# Fitting a minibinder to a Helicobacter DUF4325 protein

The surface we are looking at belongs to a DUF4325 domain-containing protein from Helicobacter. It takes in an exposed loop near the start of the chain, a second loop running into a helix, an acidic helical stretch, and a basic strand at the very end. Our 94-residue minibinder lays its own strands across this surface and pairs one with that terminal strand.

Here is the target: MLNVAEIIGKNIGVTTEDGEKLHNKIKETYKEGQKIEVSFDKVMVISHFLNVAIGKLYFEFPETSWDSLDKDIVYRGLSEDDDSLLKKEVIETAKFQSKNPNKAEEIQRKVLRRK

And here is the starting binder: SLFSIYGSNLHIEADAPVDVEYISSSGLKVEVELEPEGDDWRIYADVSDLDGEKLAEVEVKLATNNSVYTHEENGVTVTVILVDGELAIKLKRN

Predicted structure:
């Protein structure tokens, strides 16, 4: 079992650096056909952290591996809202953008504006 | 880049004064101003719907390392987070 708070050393998943720590730990532990648990017990998360830690897997692994990533990585300890954020937004958006790389920058420019 | 995935939470670096507008995947707009104040940051966040109706307003001073502030107004929960110089804002319709 991978404990997120232990891996990132804090109870809040926000930063790119901490997302990378979790990402690397998942990737080095993951083996197709073998279930692993990732526990978010006592960890608040935002979408950016989840995009770096988990969404990025769907860019780095081929589409033929996506069903295994979905089935073999079990996420625990998330609130109902954060579980929905992960499954219905982070993963689905990562899959879409992995297949449509030119659209990613267009979408981000539409939703974020610096003045 | 491969890590520029949009979502329902704003995330930016808090290393200089900023003034940004973000539209969440949940259909809320947040206008954020970030100003240094000593060793801390002062954050202004105005939340509206896409028709321009104001739903919430937050002004808070937070330390840069591990700060969380939550505000609820007009059926919206606004959570302002500052961790190791990275600002995040979570928006939730209740």
């Amino acid at each position: 079992m991978l404990n997120v708070a232990e891996i990132i050393g804090k109870n809040i998943g926000v930063t790119t650096e901490d997302g990378e720590k979790l990402h690397n730990k998942i990737k080095e532990t993951y083996k197709e056909g073998q279930k692993i648990e990732v526990s978010f017990d006592k960890v608040m998360v935002i979408s950016h952290f989840l995009n770096v830690a988990i969404g990025k897997l769907y860019f780095e692994f081929p589409e033929t591996s996506w069903d295994s990533l979905d089935k073999d990585i079990v996420y625990r300890g998330l609130s109902e809202d954060d579980d929905s954020l992960l499954k219905k937004e982070v993963i689905e958006t990562a899959k879409f953008q992995s297949k449509n790389p030119n659209k990613a920058e267009e979408i981000q420019r539409k939703v974020l504006r610096r003045k | 880049s491969l890590f520029s995935i949009y979502g329902s939470n704003l995330h930016i670096e808090a290393d200089a004064p900023v003034d940004v507008e973000y539209i969440s995947s949940s259909g809320l707009k947040v206008e954020v101003e970030l100003e240094p104040e000593g060793d801390d940051w002062r954050i202004y966040a105005d939340v509206s719907d896409l028709d321009g109706e104001k739903l919430a307003e937050v002004e808070v001073k937070l330390a840069t390392n591990n700060s969380v502030y939550t505000h609820e107004e007009n059926g919206v929960t606004v959570t302002v987070i500052l961790v190791d110089g990275e600002l995040a804002i979570k928006l939730k319709r209740n």

Every structure and outcome we discuss is a computer prediction, untested by experiment. In each round, a script mutates the best binder so far, which we call the template. Mutated positions always belong to the binder.

## Round 1: H11F

We begin on the binder's second strand, where His11 rests against the target's Ile46 and His48. Adding H11F should make binding weaker, according to the prediction. Phenylalanine keeps both partners and reaches the target's Val14 and Thr15, but binder Glu86 loses its hydrogen bond to the backbone of target Thr16. Perhaps the larger ring disturbs that polar contact. We keep histidine.

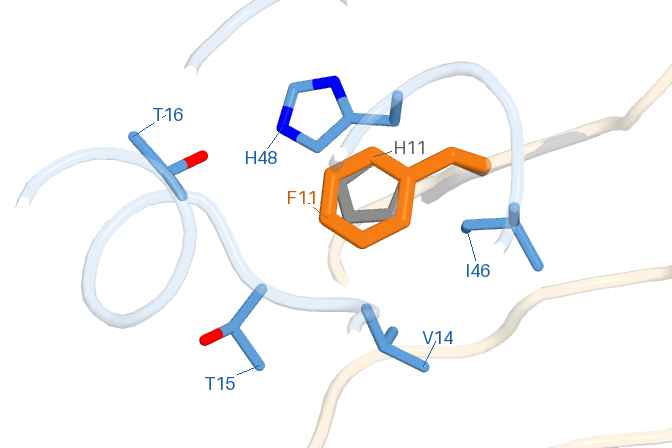
H11F beside Val14, Thr15, Thr16, Ile46 and His48, with the old side chain gray, the new one orange and target residues blue. The close-ups each come from a single predicted structure, whose polar contacts are dashed; the text follows the consensus of the predictions, so the two can differ.

## Round 2: I81V

Ile81, on strand eight, touches the target's Ile12. If I81V is applied, predicted binding stays about flat. Valine holds Ile12 and adds Val14, while other contacts come and go elsewhere. This greasy patch apparently accepts a smaller branched side chain, but the template stays as it is.

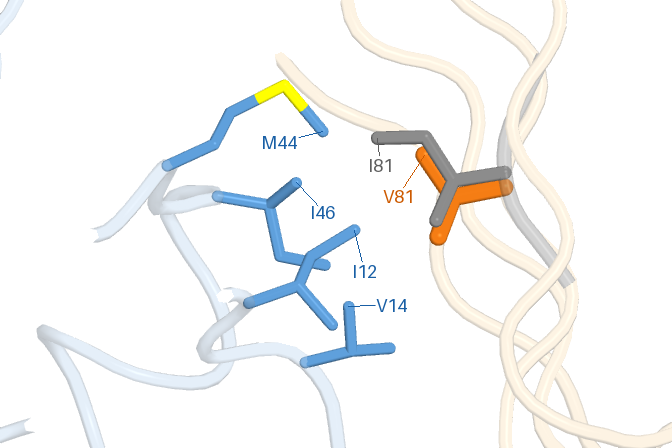
I81V with target Ile12, Val14, Met44 and Ile46.

## Round 3: G7N

Gly7 sits in a loop, just brushing the target's Ser47 and Glu89. With G7N, the modelled association seems to hold. Asparagine leans on Ser47 and hydrogen-bonds to target Asn51. That may only repay the cost of taking the bond from water, and we leave the mutation behind.

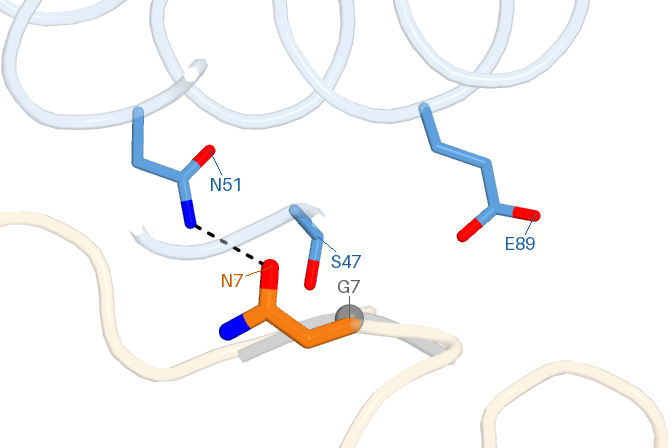
G7N with target Ser47, Asn51 and Glu89.

## Round 4: V18E

On strand three, Val18 hardly reaches the target's Arg114. In the V18E variant, the predicted bond with the target is stronger than in the template. Glutamate forms a salt bridge with Arg114, and putting a negative charge beside this basic tail is the likely reason. V18E joins the template.

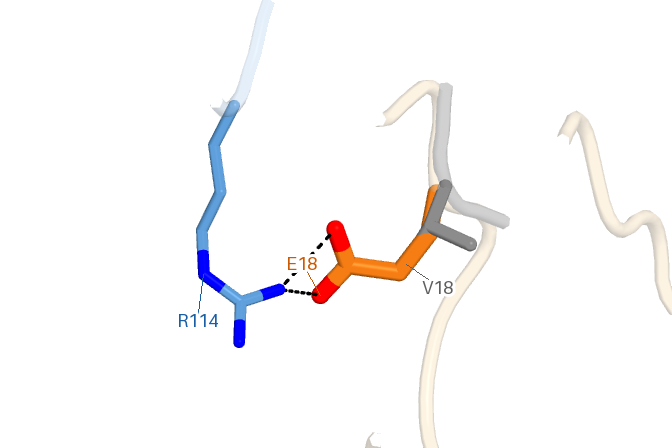
V18E with target Arg114.

## Round 5: H11Y

We return to His11, still against the target's Ile46 and His48. Adding H11Y is expected to make binding much weaker. Tyrosine keeps His48, leaves Ile46, touches Val14 and Thr15, and hydrogen-bonds to Thr16. As with phenylalanine, binder Glu86 loses its bond to Thr16, so a bigger ring may displace a useful contact in this setting. Histidine stays.

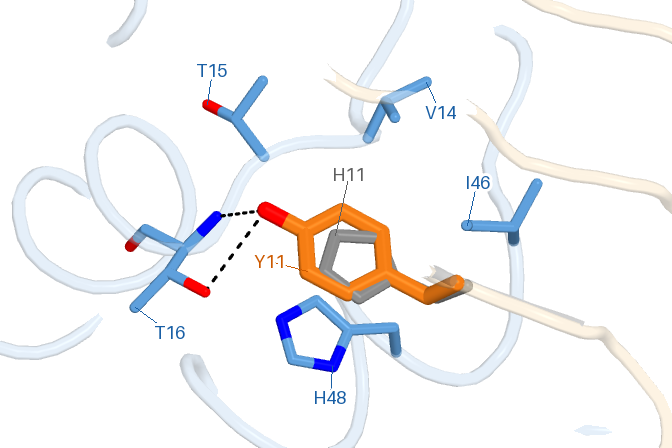
H11Y with target Val14, Thr15, Thr16, Ile46 and His48.

## Round 6: E21R

Glu21, on strand three, pairs backbone to backbone with the target's Arg113 and also forms a salt bridge with it. If E21R is applied, computed binding drops sharply. The new arginine finds no lasting partner, and the whole binder shifts. Repulsion between the arginines probably undoes the local strand pairing, so we retain glutamate.

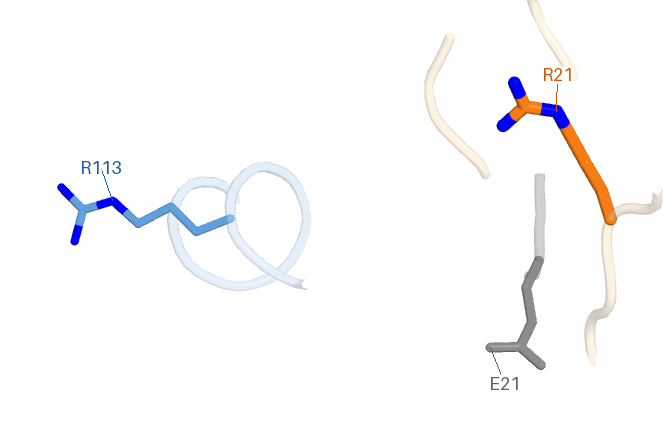
E21R with target Arg113.

## Round 7: Y6V, S8K, V83M and K90Y

Tyr6, on strand one, touches the target's Ile107 and Leu112, and Ser8, in a loop, grazes Ser47, Leu85 and Glu89. Val83, on strand eight, covers the target loop from Lys10 to Thr15. Lys90, on strand nine, hydrogen-bonds to the target's Val45 backbone, rests on Ile46 and pairs with Asp82.

With these mutations, the predicted association deteriorates badly. The binder has no reliable placement, so we cannot read new contacts. Removing the charge of Lys90 is one suspect, but nothing isolates it. The template is unchanged.

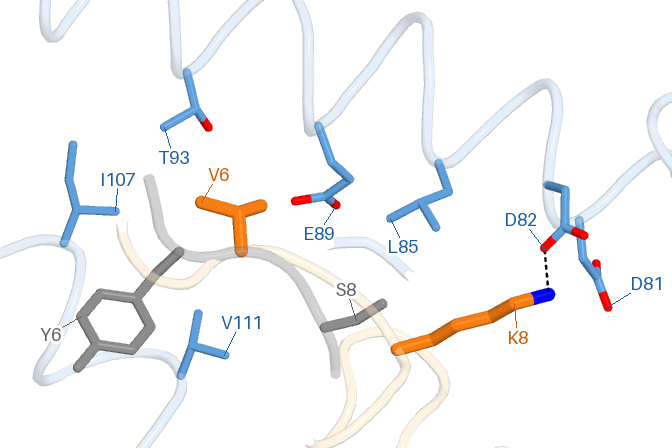
Y6V and S8K with target Asp81, Asp82, Leu85, Glu89, Thr93, Ile107 and Val111.

## Round 8: F3V

Phe3, on strand one, lies against the target's Asn51, Lys56 and Phe59. In the F3V variant, the computed bond is about as strong as in the template. Valine gives up Lys56 but still reaches the other residues, suggesting that the ring is dispensable. With no clear gain, phenylalanine remains.

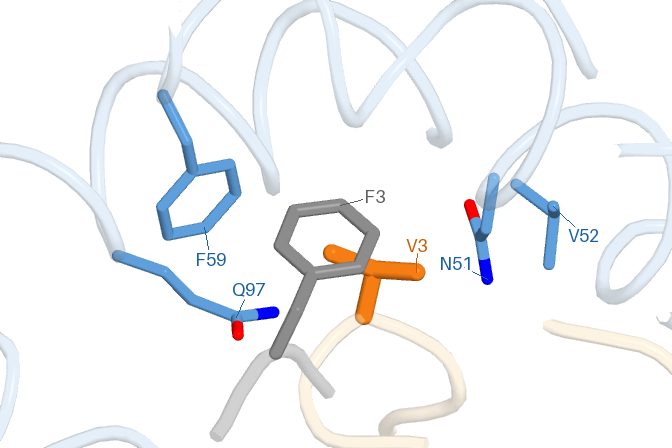
F3V with target Asn51, Val52, Phe59 and Gln97, the old binder laid onto the new pose.

## Round 9: Y6L

Now take Tyr6 alone, against the target's Ile107 and Leu112. Adding Y6L should tighten predicted binding. Leucine keeps Ile107 and trades Leu112 for Val111, while binder Ser4 gains a backbone hydrogen bond to target Gln97. A compact hydrophobic side chain may settle more easily among these aliphatic residues. We carry Y6L forward.

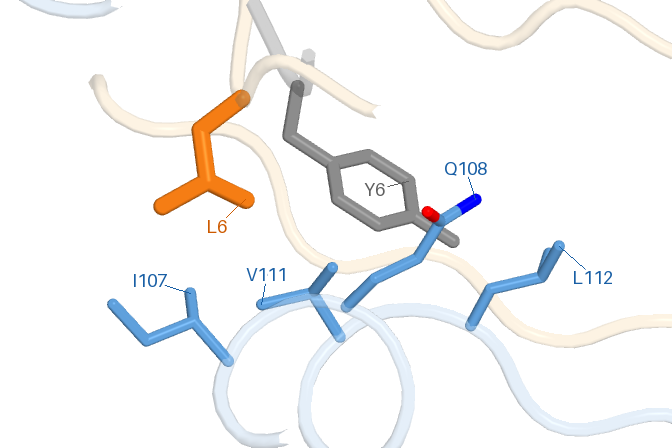
Y6L with target Ile107, Gln108, Val111 and Leu112.

## Round 10: I5M, L10I, E18S and K90E

Ile5, on strand one, makes a backbone hydrogen bond to the target's Asn51 and touches Thr93, Ala94 and Gln97. Leu10, on strand two, only skims target Leu112. Glu18 and Lys90 hold their salt bridges to the target's Arg114 and Asp82.

If these mutations are applied, expected binding falls steeply. No dependable complex emerges. Serine cannot keep the bridge to Arg114, and glutamate would repel Asp82, though we cannot divide the blame. We keep none of them.

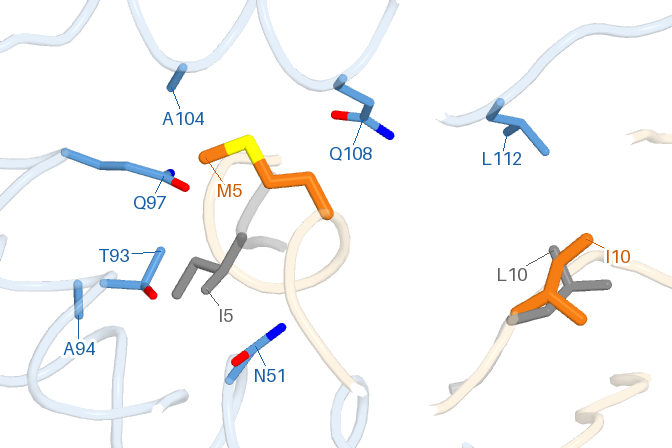
I5M and L10I, laid onto the earlier design's pose, with target Asn51, Thr93, Ala94, Gln97, Ala104, Gln108 and Leu112.

## Round 11: H11Y

The template now carries Leu6, and His11 still touches the target's Ile46 and His48. With H11Y, the modelled association seems to deteriorate severely. Tyrosine keeps both partners and adds Val14, while binder Phe3 loses target Asn51 and Gly55, and binder Val20 loses Arg114. The local contacts do not explain so large a drop. The template stands.

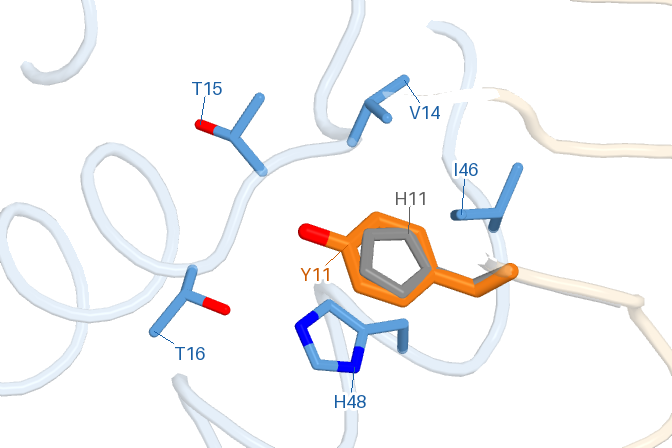
H11Y with target Val14, Thr15, Thr16, Ile46 and His48.

## Round 12: F3V, N9E, H11Y and Y22F

Phe3 lies on the target's Asn51, Gly55, Lys56 and Phe59. Asn9, on strand two, touches target Ile46 and hydrogen-bonds to both the backbone and side chain of Ser47. His11 meets the target's Ile46 and His48, and Tyr22, on strand three, covers Val111 and Leu112.

In this variant, the predicted bond is stronger than in the template. The binder's first strand finds new partners: Val3 now lies on the target's Leu112 and Arg114, Ser1 hydrogen-bonds to Arg114, and Ile5 leaves Asn51 and gains Val111. Glu9 preserves the bonds to Ser47, Tyr11 hydrogen-bonds to His48, and Phe22 stays on Leu112.

Notice that F3V alone was neutral and H11Y alone was costly. The benefit presumably depends on the combination, and no single mutation can claim it. All four enter the template.

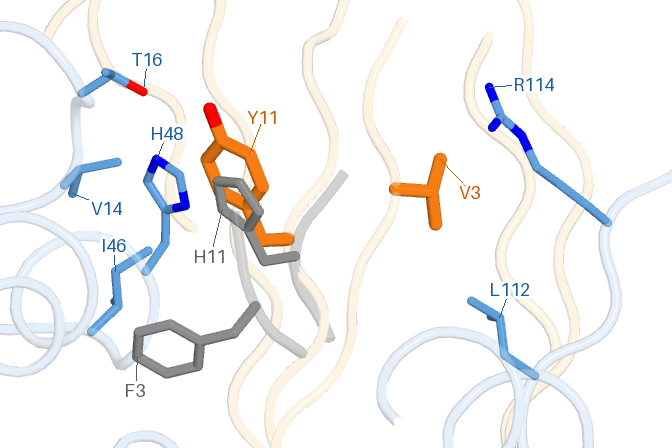
F3V and H11Y with target Val14, Thr16, Ile46, His48, Leu112 and Arg114, the old binder laid onto the new pose.

## Round 13: S4N, E9I, E18Q and E86K

Ser4, on strand one, grazes the target's Gln108. Glu9 bonds to target Ser47, Glu18 pairs with Arg114, and Glu86, on strand nine, touches Thr15 and bonds to the Thr16 backbone.

Adding these mutations should make binding far weaker, by the calculation. The binder shifts. Asn4 remains peripheral, Ile9 touches only target Ile46, Gln18 reduces the salt bridge to a hydrogen bond, and Lys86 trades Thr16 for a bridge to target Glu17. That new pair apparently cannot offset the losses, so we discard the set.

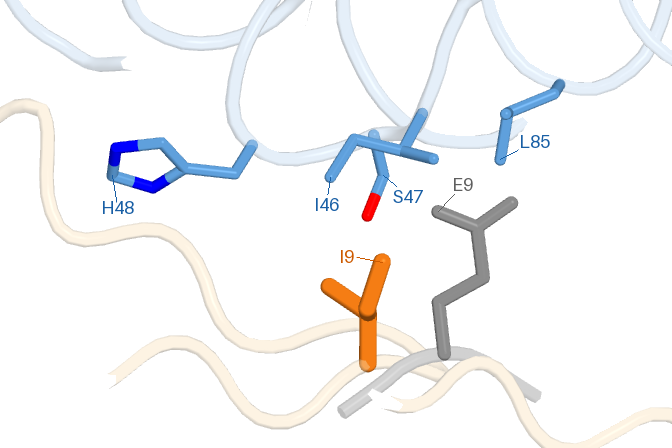
E9I with target Ile46, Ser47, His48 and Leu85.

## Round 14: E18L, F22L, E86S and K90R

Glu18 and Phe22 hold the target's Arg114 and Leu112. Glu86 meets target Thr15 and Thr16, and Lys90 engages Val45, Ile46 and Asp82.

If this set is applied, predicted binding goes down a long way. Leu18 has no stable partner, and Leu22 and Ser86 scarcely reach the target. Arg90 keeps the polar contacts but leaves Ile46. The cost plausibly comes from loosening several places together, and we stay with the template.

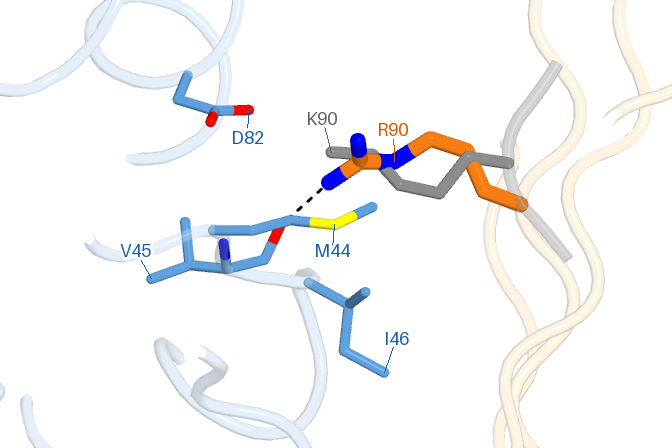
K90R with target Met44, Val45, Ile46 and Asp82.

## Round 15: V20I

Val20, on strand three, leans on the target's Arg114. With V20I, the computed association seems to hold. Isoleucine only brushes Leu112, Arg113 and Arg114, while binder Glu21 regains a salt bridge with Arg113. These changes may cancel, and valine stays.

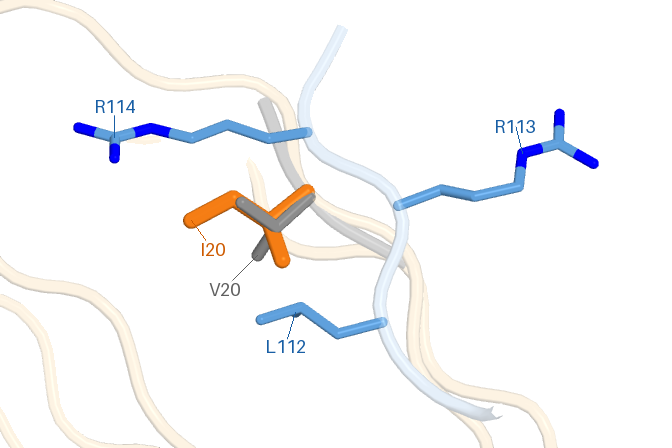
V20I with target Leu112, Arg113 and Arg114.

## Round 16: S1D, L2S, I81D and K92Y

Ser1 hydrogen-bonds to the target's Arg114, and Leu2 is in faint contact with His48. Ile81 covers target Ile12 and Met44, while Lys92, on strand nine, pairs with target Asp81.

In this variant, the predicted bond is much weaker than in the template. The binder cannot be placed with confidence. A charge on the hydrophobic patch and a lost salt bridge are both plausible causes, but neither is tested alone. Nothing carries forward.

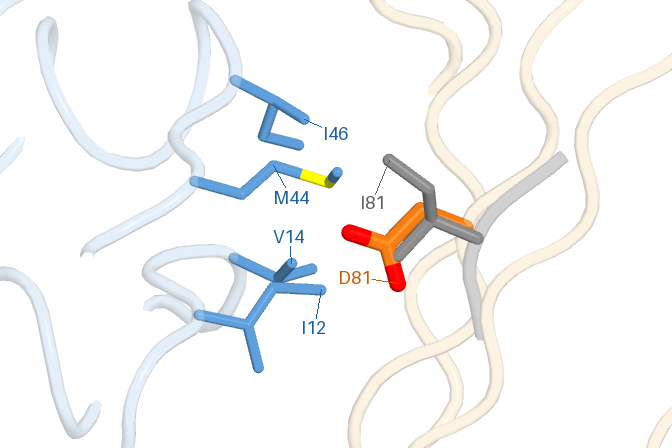
I81D, laid onto the earlier design's pose, with target Ile12, Val14, Met44 and Ile46.

## Round 17: L6S, D19W, V20W and I81L

In the current template, Leu6 nestles among the target's Ser47, Glu89, Val90 and Thr93. Asp19, on strand three, pairs through its backbone with target Lys115. Val20 touches target Arg114, and Ile81 covers Ile12 and Met44.

Adding these mutations is predicted to weaken binding greatly. Ser6 hardly touches anything. Trp19 keeps the backbone pairing, Trp20 spreads from Leu112 to Arg114, and Leu81 settles on Val14, Met44 and Ile46. The binder's Ser1 and Val3 both lose Arg114. Loosening the first strand may outweigh the added bulk, and the template stays.

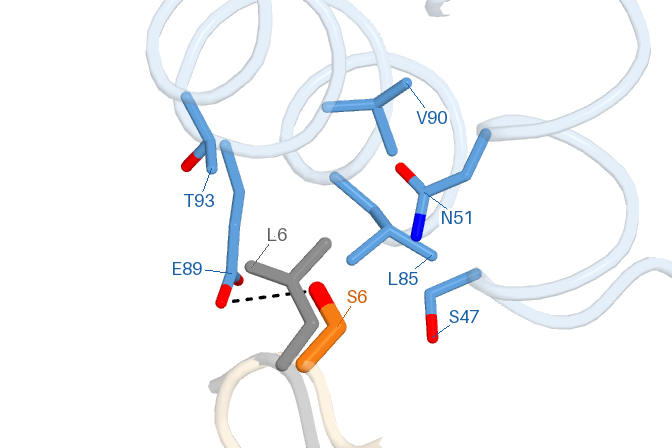
L6S with target Ser47, Asn51, Leu85, Glu89, Val90 and Thr93.

## Round 18: N66P

Asn66, on strand seven, just skims the target's Ile12. If N66P is applied, modelled binding stays roughly level. Proline makes no persistent contact, though binder Val68 now touches target Met44. This position probably contributes little, and we keep asparagine.

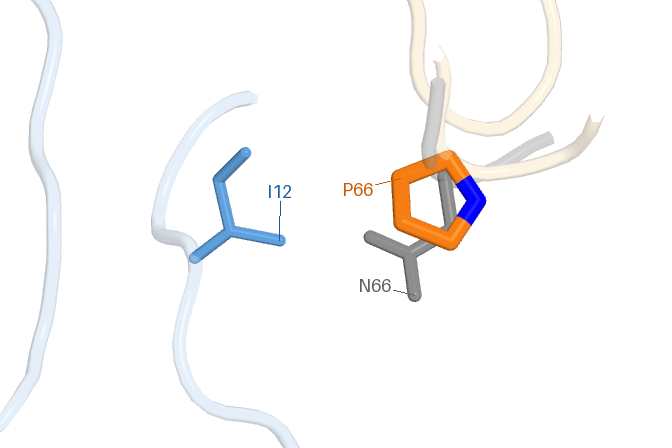
N66P with target Ile12.

## Round 19: E9I

Glu9 rests on the target's Ser47, hydrogen-bonding to its backbone and side chain. With E9I alone, the predicted association deteriorates sharply. Isoleucine touches Ile46 but cannot make those bonds, and the binder's Ser1 and Val3 lose target Arg114 and Leu112, respectively. Asparagine and glutamate both engage Ser47, so a polar group here likely helps seat the binder. This may also explain part of round 13. We keep glutamate.

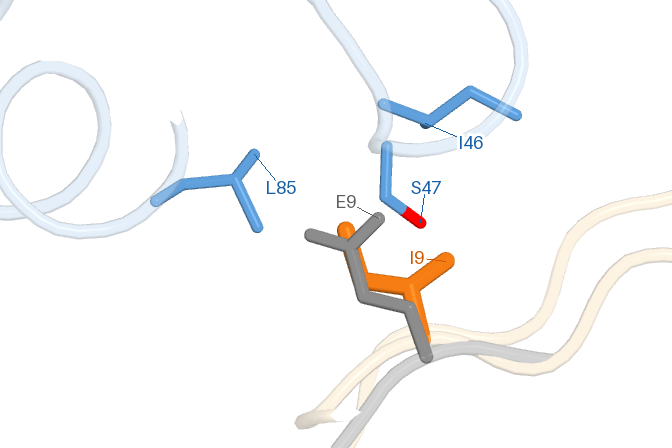
E9I with target Ile46, Ser47 and Leu85.

## What this target wants

The best design overall comes from round 12 and carries F3V, Y6L, N9E, H11Y, V18E and Y22F. It is predicted to bind far better than the starting binder, with a confidently modelled interface.

Its sequence is: SLVSILGSELYIEADAPEDVEFISSSGLKVEVELEPEGDDWRIYADVSDLDGEKLAEVEVKLATNNSVYTHEENGVTVTVILVDGELAIKLKRN

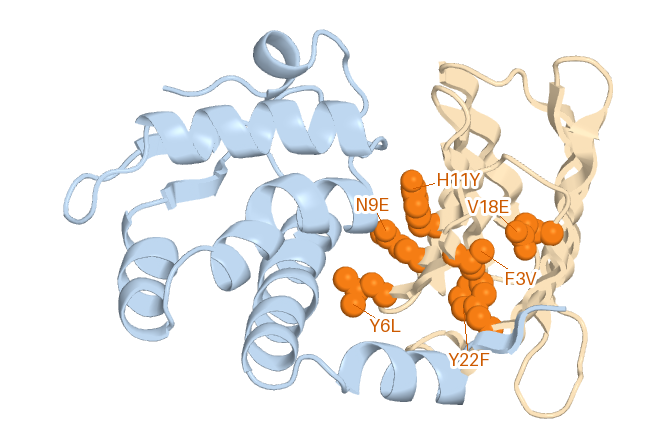
The final complex, with the target pale blue, the binder pale orange and side chains that differ from the start as orange spheres.

The predictions favor a binder strand that pairs with the target's tail, through the backbones of binder positions 19, 21 and 23. They favor acidic side chains beside it, with Glu18 facing target Arg114 and Glu21 near Arg113. Hydrophobic binder residues at 3, 5 and 22 cover target Leu112, and leucine is preferred to tyrosine at 6.

In the middle, they favor a hydrogen-bonding side chain at binder position 9 for target Ser47. Tyrosine at 11 can engage target His48, but it is favored only alongside its companion mutations.

Across the remaining surface, the best model places binder Ile81 and Val83 on the hydrophobic patch around target Ile12, Glu86 against the Thr16 backbone, and Lys90 and Lys92 opposite target Asp82 and Asp81. The case for these residues is less direct, since it rests mostly on contacts and on mutations made in groups.

What the predictions disfavor is a positive charge facing target Arg113, a greasy side chain in place of the partner for Ser47, and a larger ring at binder position 11 on its own. Above all, they favor matching each patch's chemistry over simply touching more of the target.